Engineer: The target is a sensor histidine kinase from an unclassified Phenylobacterium, possibly just one domain. The site spans several helices and neighboring loops.

Target sequence: GSGQKLLKLVNQVLEIARLEGRTMEFDADCEPLESALDDALTALKPELDARGVQVCVLGRGALPAVTADGRGLRSVLTHLLHNAIVFSPEGGRIEVSARTCDGQVDIRIRDEGEGVDPAELRRLMAPFEQGENALTRKAEGAGLGLPIADMTCAAMGGRLRLTSAPGDGLTAEVRLPAG

Starting 94-residue minibinder: HNAEEYEKDYESNKKYRKRLIRKMKKAVLSMVRSMISEVKKKLASADDDDDDDDDDSSGGSSSSRRRLKKRLKALKLLKKILQAIFKILDRRLQ

The predicted pose of the binder on its target:
């Protein structure tokens, strides 16, 4: 209800405050992607089970490591996977993969949802730009997770890119230095 | 990983974060103010037989009104806390 929406938004404010205040000490170290991904999937298990959404991780057992703050990496993955769950159809599939190229790891998360048009994609990344209250949006479930993931990636020396079109689902690509 | 591109993205990200935090403050406080208004409206439409008596052992007929008063007090406190948090954030962002 309204109390849960308010609590979620307050927690997201606090997360942004931690990023801006640098009260979290970022400790860029070799982070096994498989461990971070498993932690994020465990945290999201109730939502995955509730919607019957299946996550398919390509290359399990051979996923690369990244150079990143462990907590930041887990935050990015959790927010991106939560977004993928929100946009997935009931019983849908989310595909996760990672590829190392030129000292970088590209982590790709793709859902099989309806996708979004360019205007909606812009709103997801800038939820308050049009003066709209984020709490009244149709994609309310996504909240501020995508902007937080974007900011966290940037703070860790990485990049986030989103691609989508109606009928094509949404793909999130995170690029981070290799471990 | 491009050092020049990273610094550009970091500066653009800072401006973006400032705008996001400002608008988030507006949205959050507007929501809390709306919830406060809704509770006040419910209190105004209820029969106000009970003025200022704080009686924990009162019967069931006034428990709904007492619940609304406690909710109003909690929402006003939350509003103050959120205002303080945003004041700190505003200072850090300059």
């Amino acid at each position: 209800g309204s109390g849960q929406k308010l609590l979620k938004l307050v927690n997201q404010v606090l997360e942004i405050a931690r990023l801006e205040g640098r009260t979290m000490e970022f400790d860029a170290d070799c982070e096994p992607l498989e461990s971070a991904l498993d932690d994020a999937l465990t945290a999201l298990k109730p939502e995955l089970d509730a919607r019957g959404v299946q996550v398919c991780v390509l290359g399990r057992g051979a996923l690369p490591a990244v150079t990143a703050d462990g907590r930041g990496l887990r935050s990015v993955l959790t927010h991106l996977l939560h977004n993928a769950i929100v946009f997935s159809p009931e019983g849908g599939r989310i595909e996760v993969s990672a590829r190392t190229c030129d000292g970088q790891v590209d982590i790709r998360i793709r859902d099989e949802g309806e996708g979004v048009d360019p205007a909606e994609l812009r709103r997801l990344m800038a939820p308050f730009e049009q003066g709209e209250n984020a709490l009244t949006r149709k994609a309310e479930g996504a909240g501020l997770g995508l902007p937080i993931a974007d900011m966290t990636c940037a703070a860790m020396g990485g990049r986030l890119r989103l691609t989508s079109a109606p009928g094509d689902g949404l793909t999130a690509e995170v690029r981070l230095p290799a471990g | 990983h491009n050092a020049e591109e990273y610094e550009k993205d970091y500066e653009s990200n800072k401006k973006y974060r400032k705008r996001l935090i400002r608008k988030m403050k507006k949205a959050v406080l507007s929501m809390v103010r709306s919830m406060i208004s809704e509770v006040k409206k419910k209190l105004a439409s209820a029969d106000d037989d009970d003025d200022d008596d704080d009686d924990d052992s009162s019967g069931g007929s006034s428990s709904s009104r007492r619940r609304l008063k406690k909710r109003l007090k909690a929402l006003k406190l939350l509003k103050k806390i959120l205002q303080a948090i945003f004041k700190i954030l505003d200072r850090r962002l300059q």

Analyst: The structures here are modeled, so every effect on binding is a prediction, not a measurement. The starting design has no reliable placement on the target.

Engineer: Suppose I claim that M35Y with I88W makes a better binder. Do you agree?

Analyst: Yes, it is predicted to bind better. A defined pose appears, with Tyr35 on the binder's first helix against target Ser2 and Leu6, and Trp88 on its second against target Ala17 and Gly21. Broad rings plausibly cover these small or nonpolar residues well, though neither substitution is isolated. This becomes the working design.

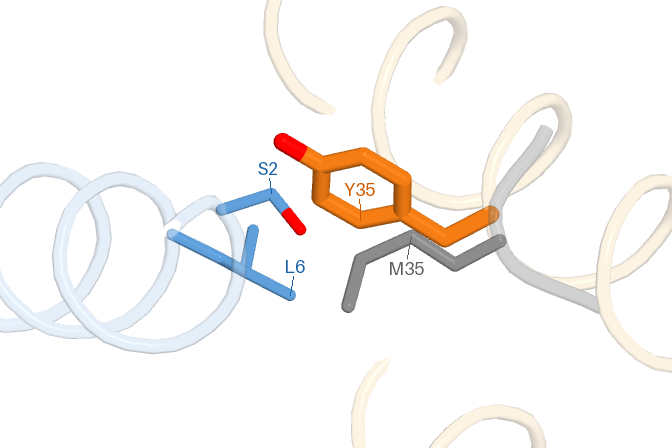
M35Y beside target Ser2 and Leu6, with the old side chain gray, the new orange and target residues blue. Only one of the repeated predictions is pictured each time, with dashes for its possible hydrogen bonds; only those that persist from model to model count as bonds in the text.

Engineer: What is the predicted consequence of Y16V?

Analyst: Decline. Binder Tyr16, in the first helix, hydrogen-bonds to the backbone of target Met125. Valine's short, nonpolar side chain cannot, which may be why the pose becomes uncertain. Tyrosine stays.

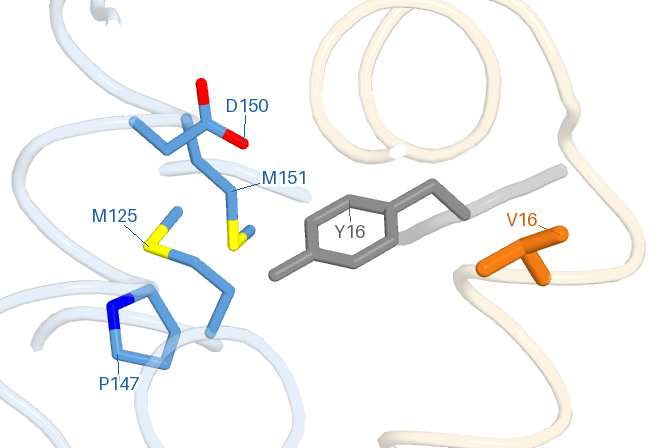
Y16V near target Met125, Pro147, Asp150 and Met151.

Engineer: Consider I21M, Y35I, L82Q and L89Y. Do they raise, lower or preserve binding?

Analyst: They lower predicted binding sharply, leaving no dependable pose. All four alter contacts: binder Ile21 with target Ile16, Tyr35 with target Ser2 and Leu6, Leu82 faintly with target Val10 and Val13, and Leu89 with target Ala17 and Glu20. Changed shapes and a polar glutamine probably spoil this largely hydrophobic fit. None is kept.

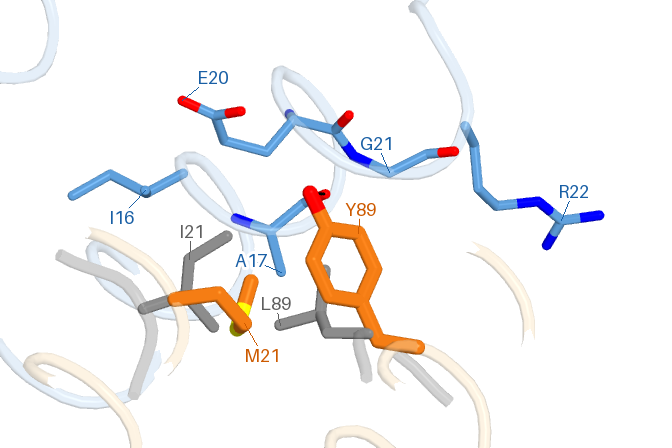
L89Y and I21M near target Ile16, Ala17 and Glu20.

Engineer: How would you categorize Y6A, L20V, K23Q and D48T together?

Analyst: Affinity-enhancing, by prediction. Binder position 20 trades target Pro127, Phe128 and Met151 for Pro147. Binder Gln23 gives up lysine's salt bridge to target Glu129, but rests against Pro127 and Phe128 and hydrogen-bonds to the latter's backbone. On the binder, loop residue Ala6 only grazes the target, Thr48 makes no lasting contact, and Met24 leaves target Phe128. The first helix may sit better against the target loop. All four carry forward.

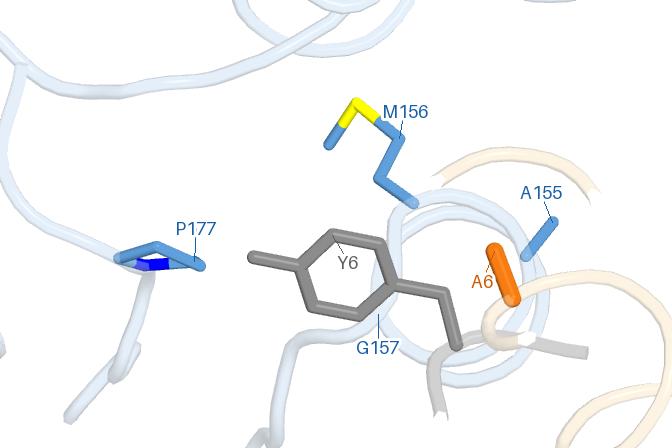
Y6A near target Ala155, Met156 and Gly157.

Engineer: Do R19A, Q23R, V28A and T48S make a better or worse binder?

Analyst: Neither; predicted binding stays comparable. Binder Ala19 touches target Pro127 instead of bridging to Glu129, while binder Arg23 meets target Phe128 and Leu144 and bonds to the Gly143 backbone. Binder Ala28 still reaches target Leu9, and position 48 stays unengaged. Gains may offset losses. The working design stands.

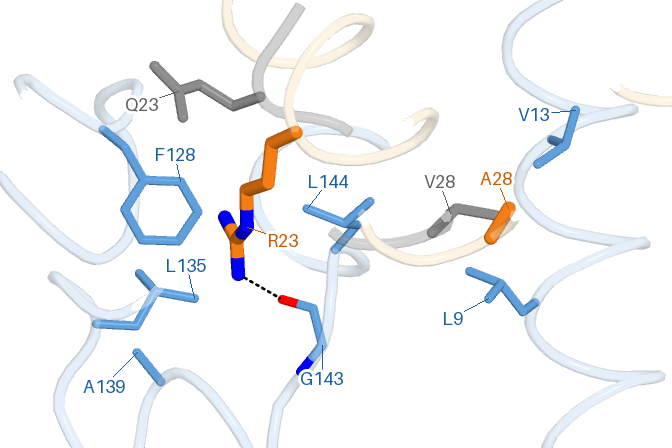
Q23R and V28A with target Leu9, Phe128, Gly143 and Leu144.

Engineer: My claim is that Y10E beats the working design. Agree or disagree?

Analyst: Disagree; it is predicted to bind far worse. Tyr10, in the binder's first helix, hydrogen-bonds to target Glu20 and lies against Met151, Ala154 and Ala155. Glutamate holds none of these, and the pose moves. Losing the ring and repelling target Glu20 are both plausible causes. Tyr10 stays.

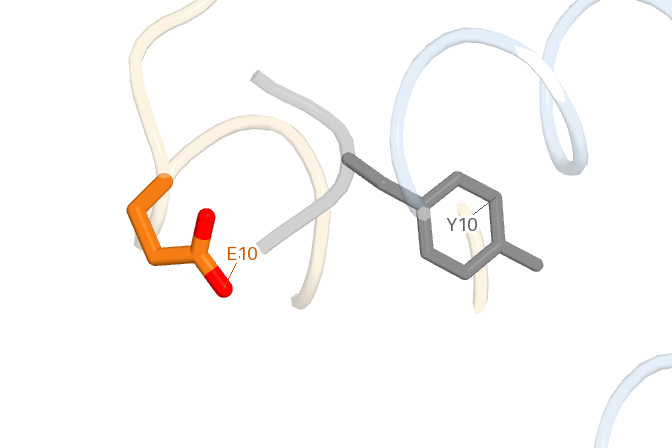
Y10E, with the old binder laid onto the new pose and no target residue close enough to draw.

Engineer: Give me a verdict on Y10A with V28T.

Analyst: Decline, in the prediction. Binder Ala10 loses tyrosine's contacts, and Thr28 moves from target Leu9 to Val13. Despite new packing elsewhere, binder Tyr16 loses its hydrogen bond and Arg17 its packing against target Glu20. Alanine is uncharged, suggesting the missing tyrosine itself matters, although V28T may contribute. Neither is kept.

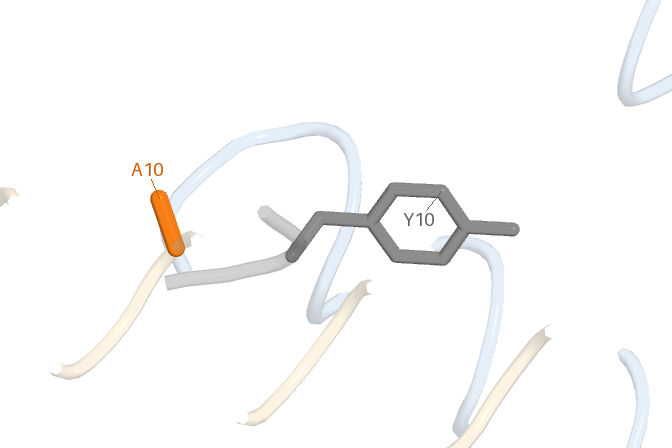
Y10A, with the old binder laid onto the new pose and no target residue within drawing range.

Engineer: Do A6L, Y10R and Q23M raise, lower or preserve binding?

Analyst: They lower modeled binding greatly. The binder shifts, with neither Leu6 nor Arg10 holding the target. Its Met23 meets target Ala126 and Glu129 but lacks glutamine's bond to the Phe128 backbone. A positive charge seems no substitute for Tyr10 either. The variant is dropped.

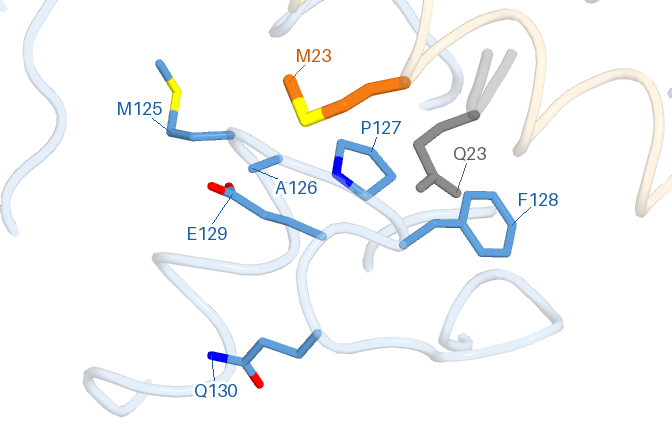
Q23M beside target residues Met125 through Gln130.

Engineer: Categorize Y16K, Q23R and S37A.

Analyst: Strongly affinity-reducing, as computed, with no trustworthy pose. Binder Ser37 has no stable contact to lose, and Q23R is tolerated in an earlier combination. Suspicion therefore falls on losing binder Tyr16 and its bond to target Met125. Nothing carries forward.

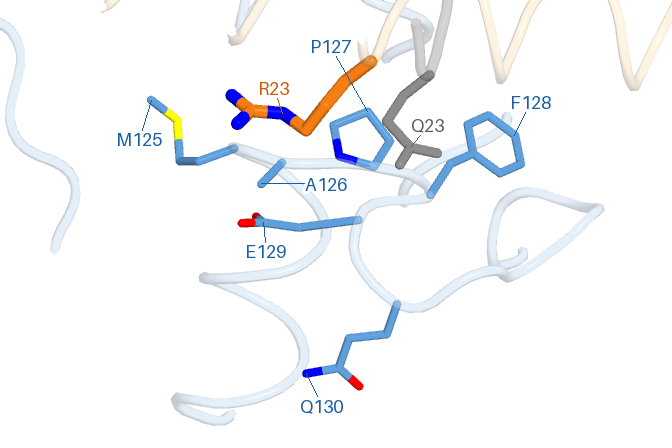
Q23R near target Pro127, Phe128 and Glu129.

Engineer: Is the binder better or worse with Y10V, R19L, Q23E and M24E?

Analyst: Far worse in the prediction, and its placement is unresolved. Besides removing binder Tyr10 and Arg19's salt bridge, this puts a charge where binder Met24 nestles among target Gln12, Val13, Ile16 and Leu144. Burying glutamate there is probably costly, though the blame cannot be divided. All are discarded.

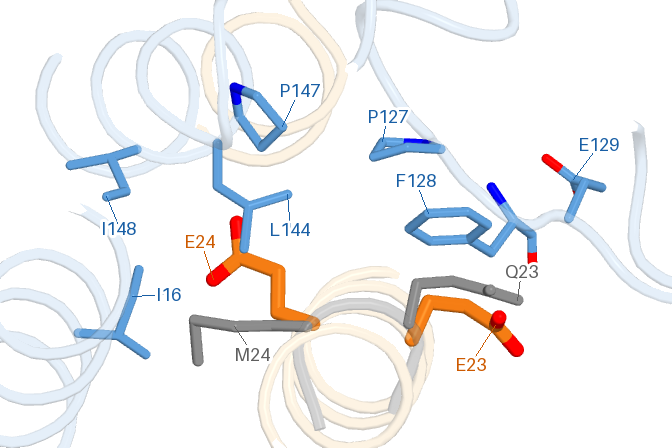
M24E and Q23E laid onto the earlier pose, near target Ile16, Phe128 and Leu144.

Engineer: Claim: M24L alone gives a better binder. Do you agree?

Analyst: I agree; it is expected to bind better. Leucine keeps the same target partners, while the binder's second helix gains packing: Leu82 and Ile85 on target Val13, and Leu89 on target Ile16. The branched, less flexible side chain may let both helices settle closer. Leu24 joins the working design.

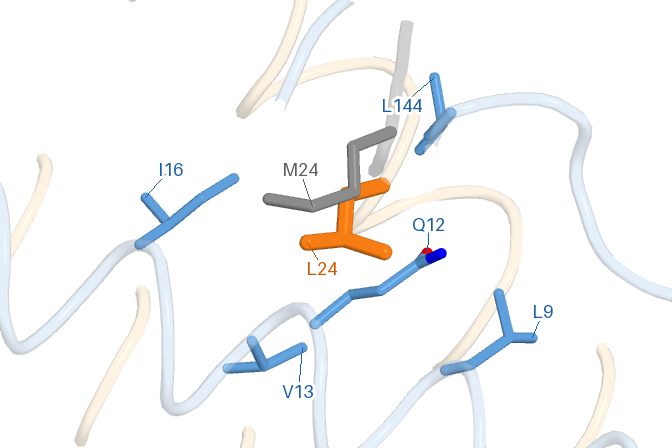
M24L among target Gln12, Val13, Ile16 and Leu144.

Engineer: What verdict describes A3G, N13A, L24M and F86W?

Analyst: Decline, and a large predicted one, with no clear pose. Binder Ala3 and Asn13 only brush the target beforehand. Restoring Met24 undoes a gain, but methionine allows a defined pose in earlier designs. Tryptophan may add crowding where binder Phe86 meets target Val13. None is retained.

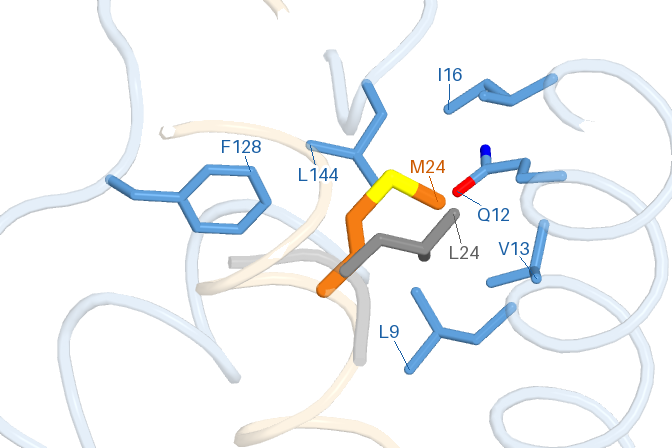
L24M near target Val13, Ile16, Phe128 and Leu144.

Engineer: Consider E7R, L24T and L93I. Is binding raised, lowered or preserved?

Analyst: Lowered steeply, by prediction. Binder Thr24 leaves leucine's partners for target Phe128, the pose changes, and binder Tyr10 loses target Glu20 and Ala155. Binder positions 7 and 93 have little contact before or after, so threonine is probably too small and polar here. The working design holds.

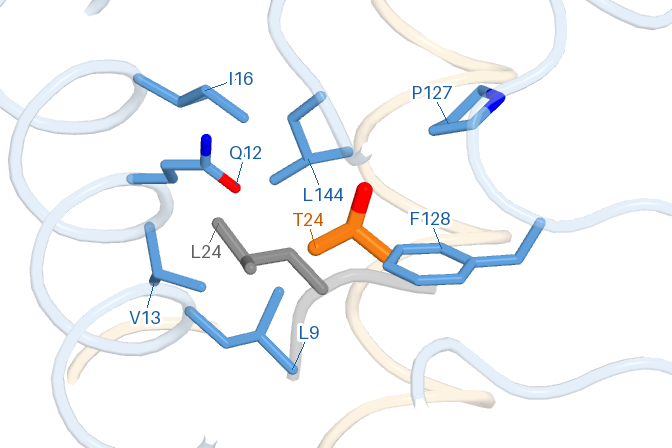
L24T with target Val13, Ile16, Phe128 and Leu144.

Engineer: Which category fits R19A, K40R and K76L?

Analyst: Affinity-enhancing, in the model. Binder Ala19 keeps target Pro127 but loses the Glu129 salt bridge, and binder Ala27 gains target Leu9. Binder positions 40 and 76 have no persistent contact either way. The bridge looks dispensable, but the contacts do not clearly explain the gain. All three are adopted.

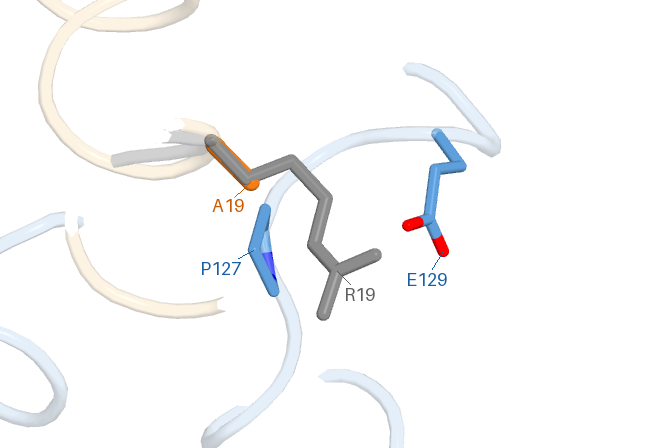
R19A beside target Pro127 and Glu129.

Engineer: Do E5Y, A6Q, R17F and L93I make it better or worse?

Analyst: Much worse, as predicted, with no convincing pose. Binder Arg17 forms a salt bridge with target Glu20 and leans on Met151; phenylalanine cannot supply that charge pairing. This seems likelier to matter than the binder's scarcely engaged loop positions 5 and 6, though its Leu93 also contacts target Glu20. The variant is set aside.

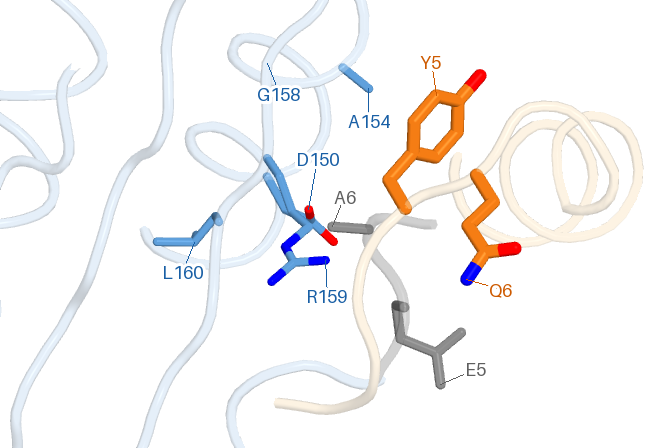
E5Y and A6Q laid onto the earlier pose, near target Asp150, Ala154 and Arg159.

Engineer: Which design is best overall?

Analyst: The one carrying Y6A, R19A, L20V, K23Q, M24L, M35Y, K40R, D48T, K76L and I88W. It is predicted to bind far better than the start, with a confidently modeled interface.

Its sequence: HNAEEAEKDYESNKKYRKAVIRQLKKAVLSMVRSYISEVRKKLASADTDDDDDDDDSSGGSSSSRRRLKKRLKALLLLKKILQAIFKWLDRRLQ

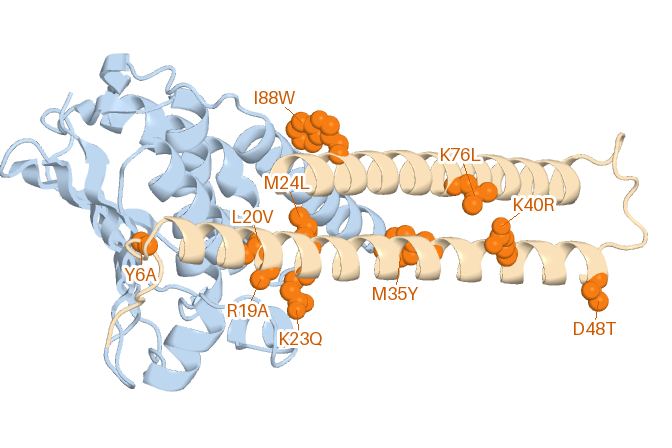
The final complex, target pale blue and binder pale orange, with side chains differing from the start as orange spheres.

Engineer: What does this target want from a binder?

Analyst: The predictions favor two helices covering target Leu6, Leu9, Val13 and Ile16 with nonpolar side chains. On the binder, that means leucine at 24, supported by Ile21, Val28, Met31, Leu78, Leu82, Ile85, Phe86 and Leu89, with aromatic Tyr35 and Trp88 at either end.

They also favor binder Tyr16 bonding to the target Met125 backbone, Arg17 pairing with target Glu20, and Ala19, Val20 and Gln23 around target Pro127, Phe128 and Pro147. Binder Tyr10 is not among the final contacts, yet every variant replacing it fares worse. The predictions argue against removing either Tyr10 or Tyr16 and, less directly, against polar or charged side chains at 24 or losing the positive charge at 17.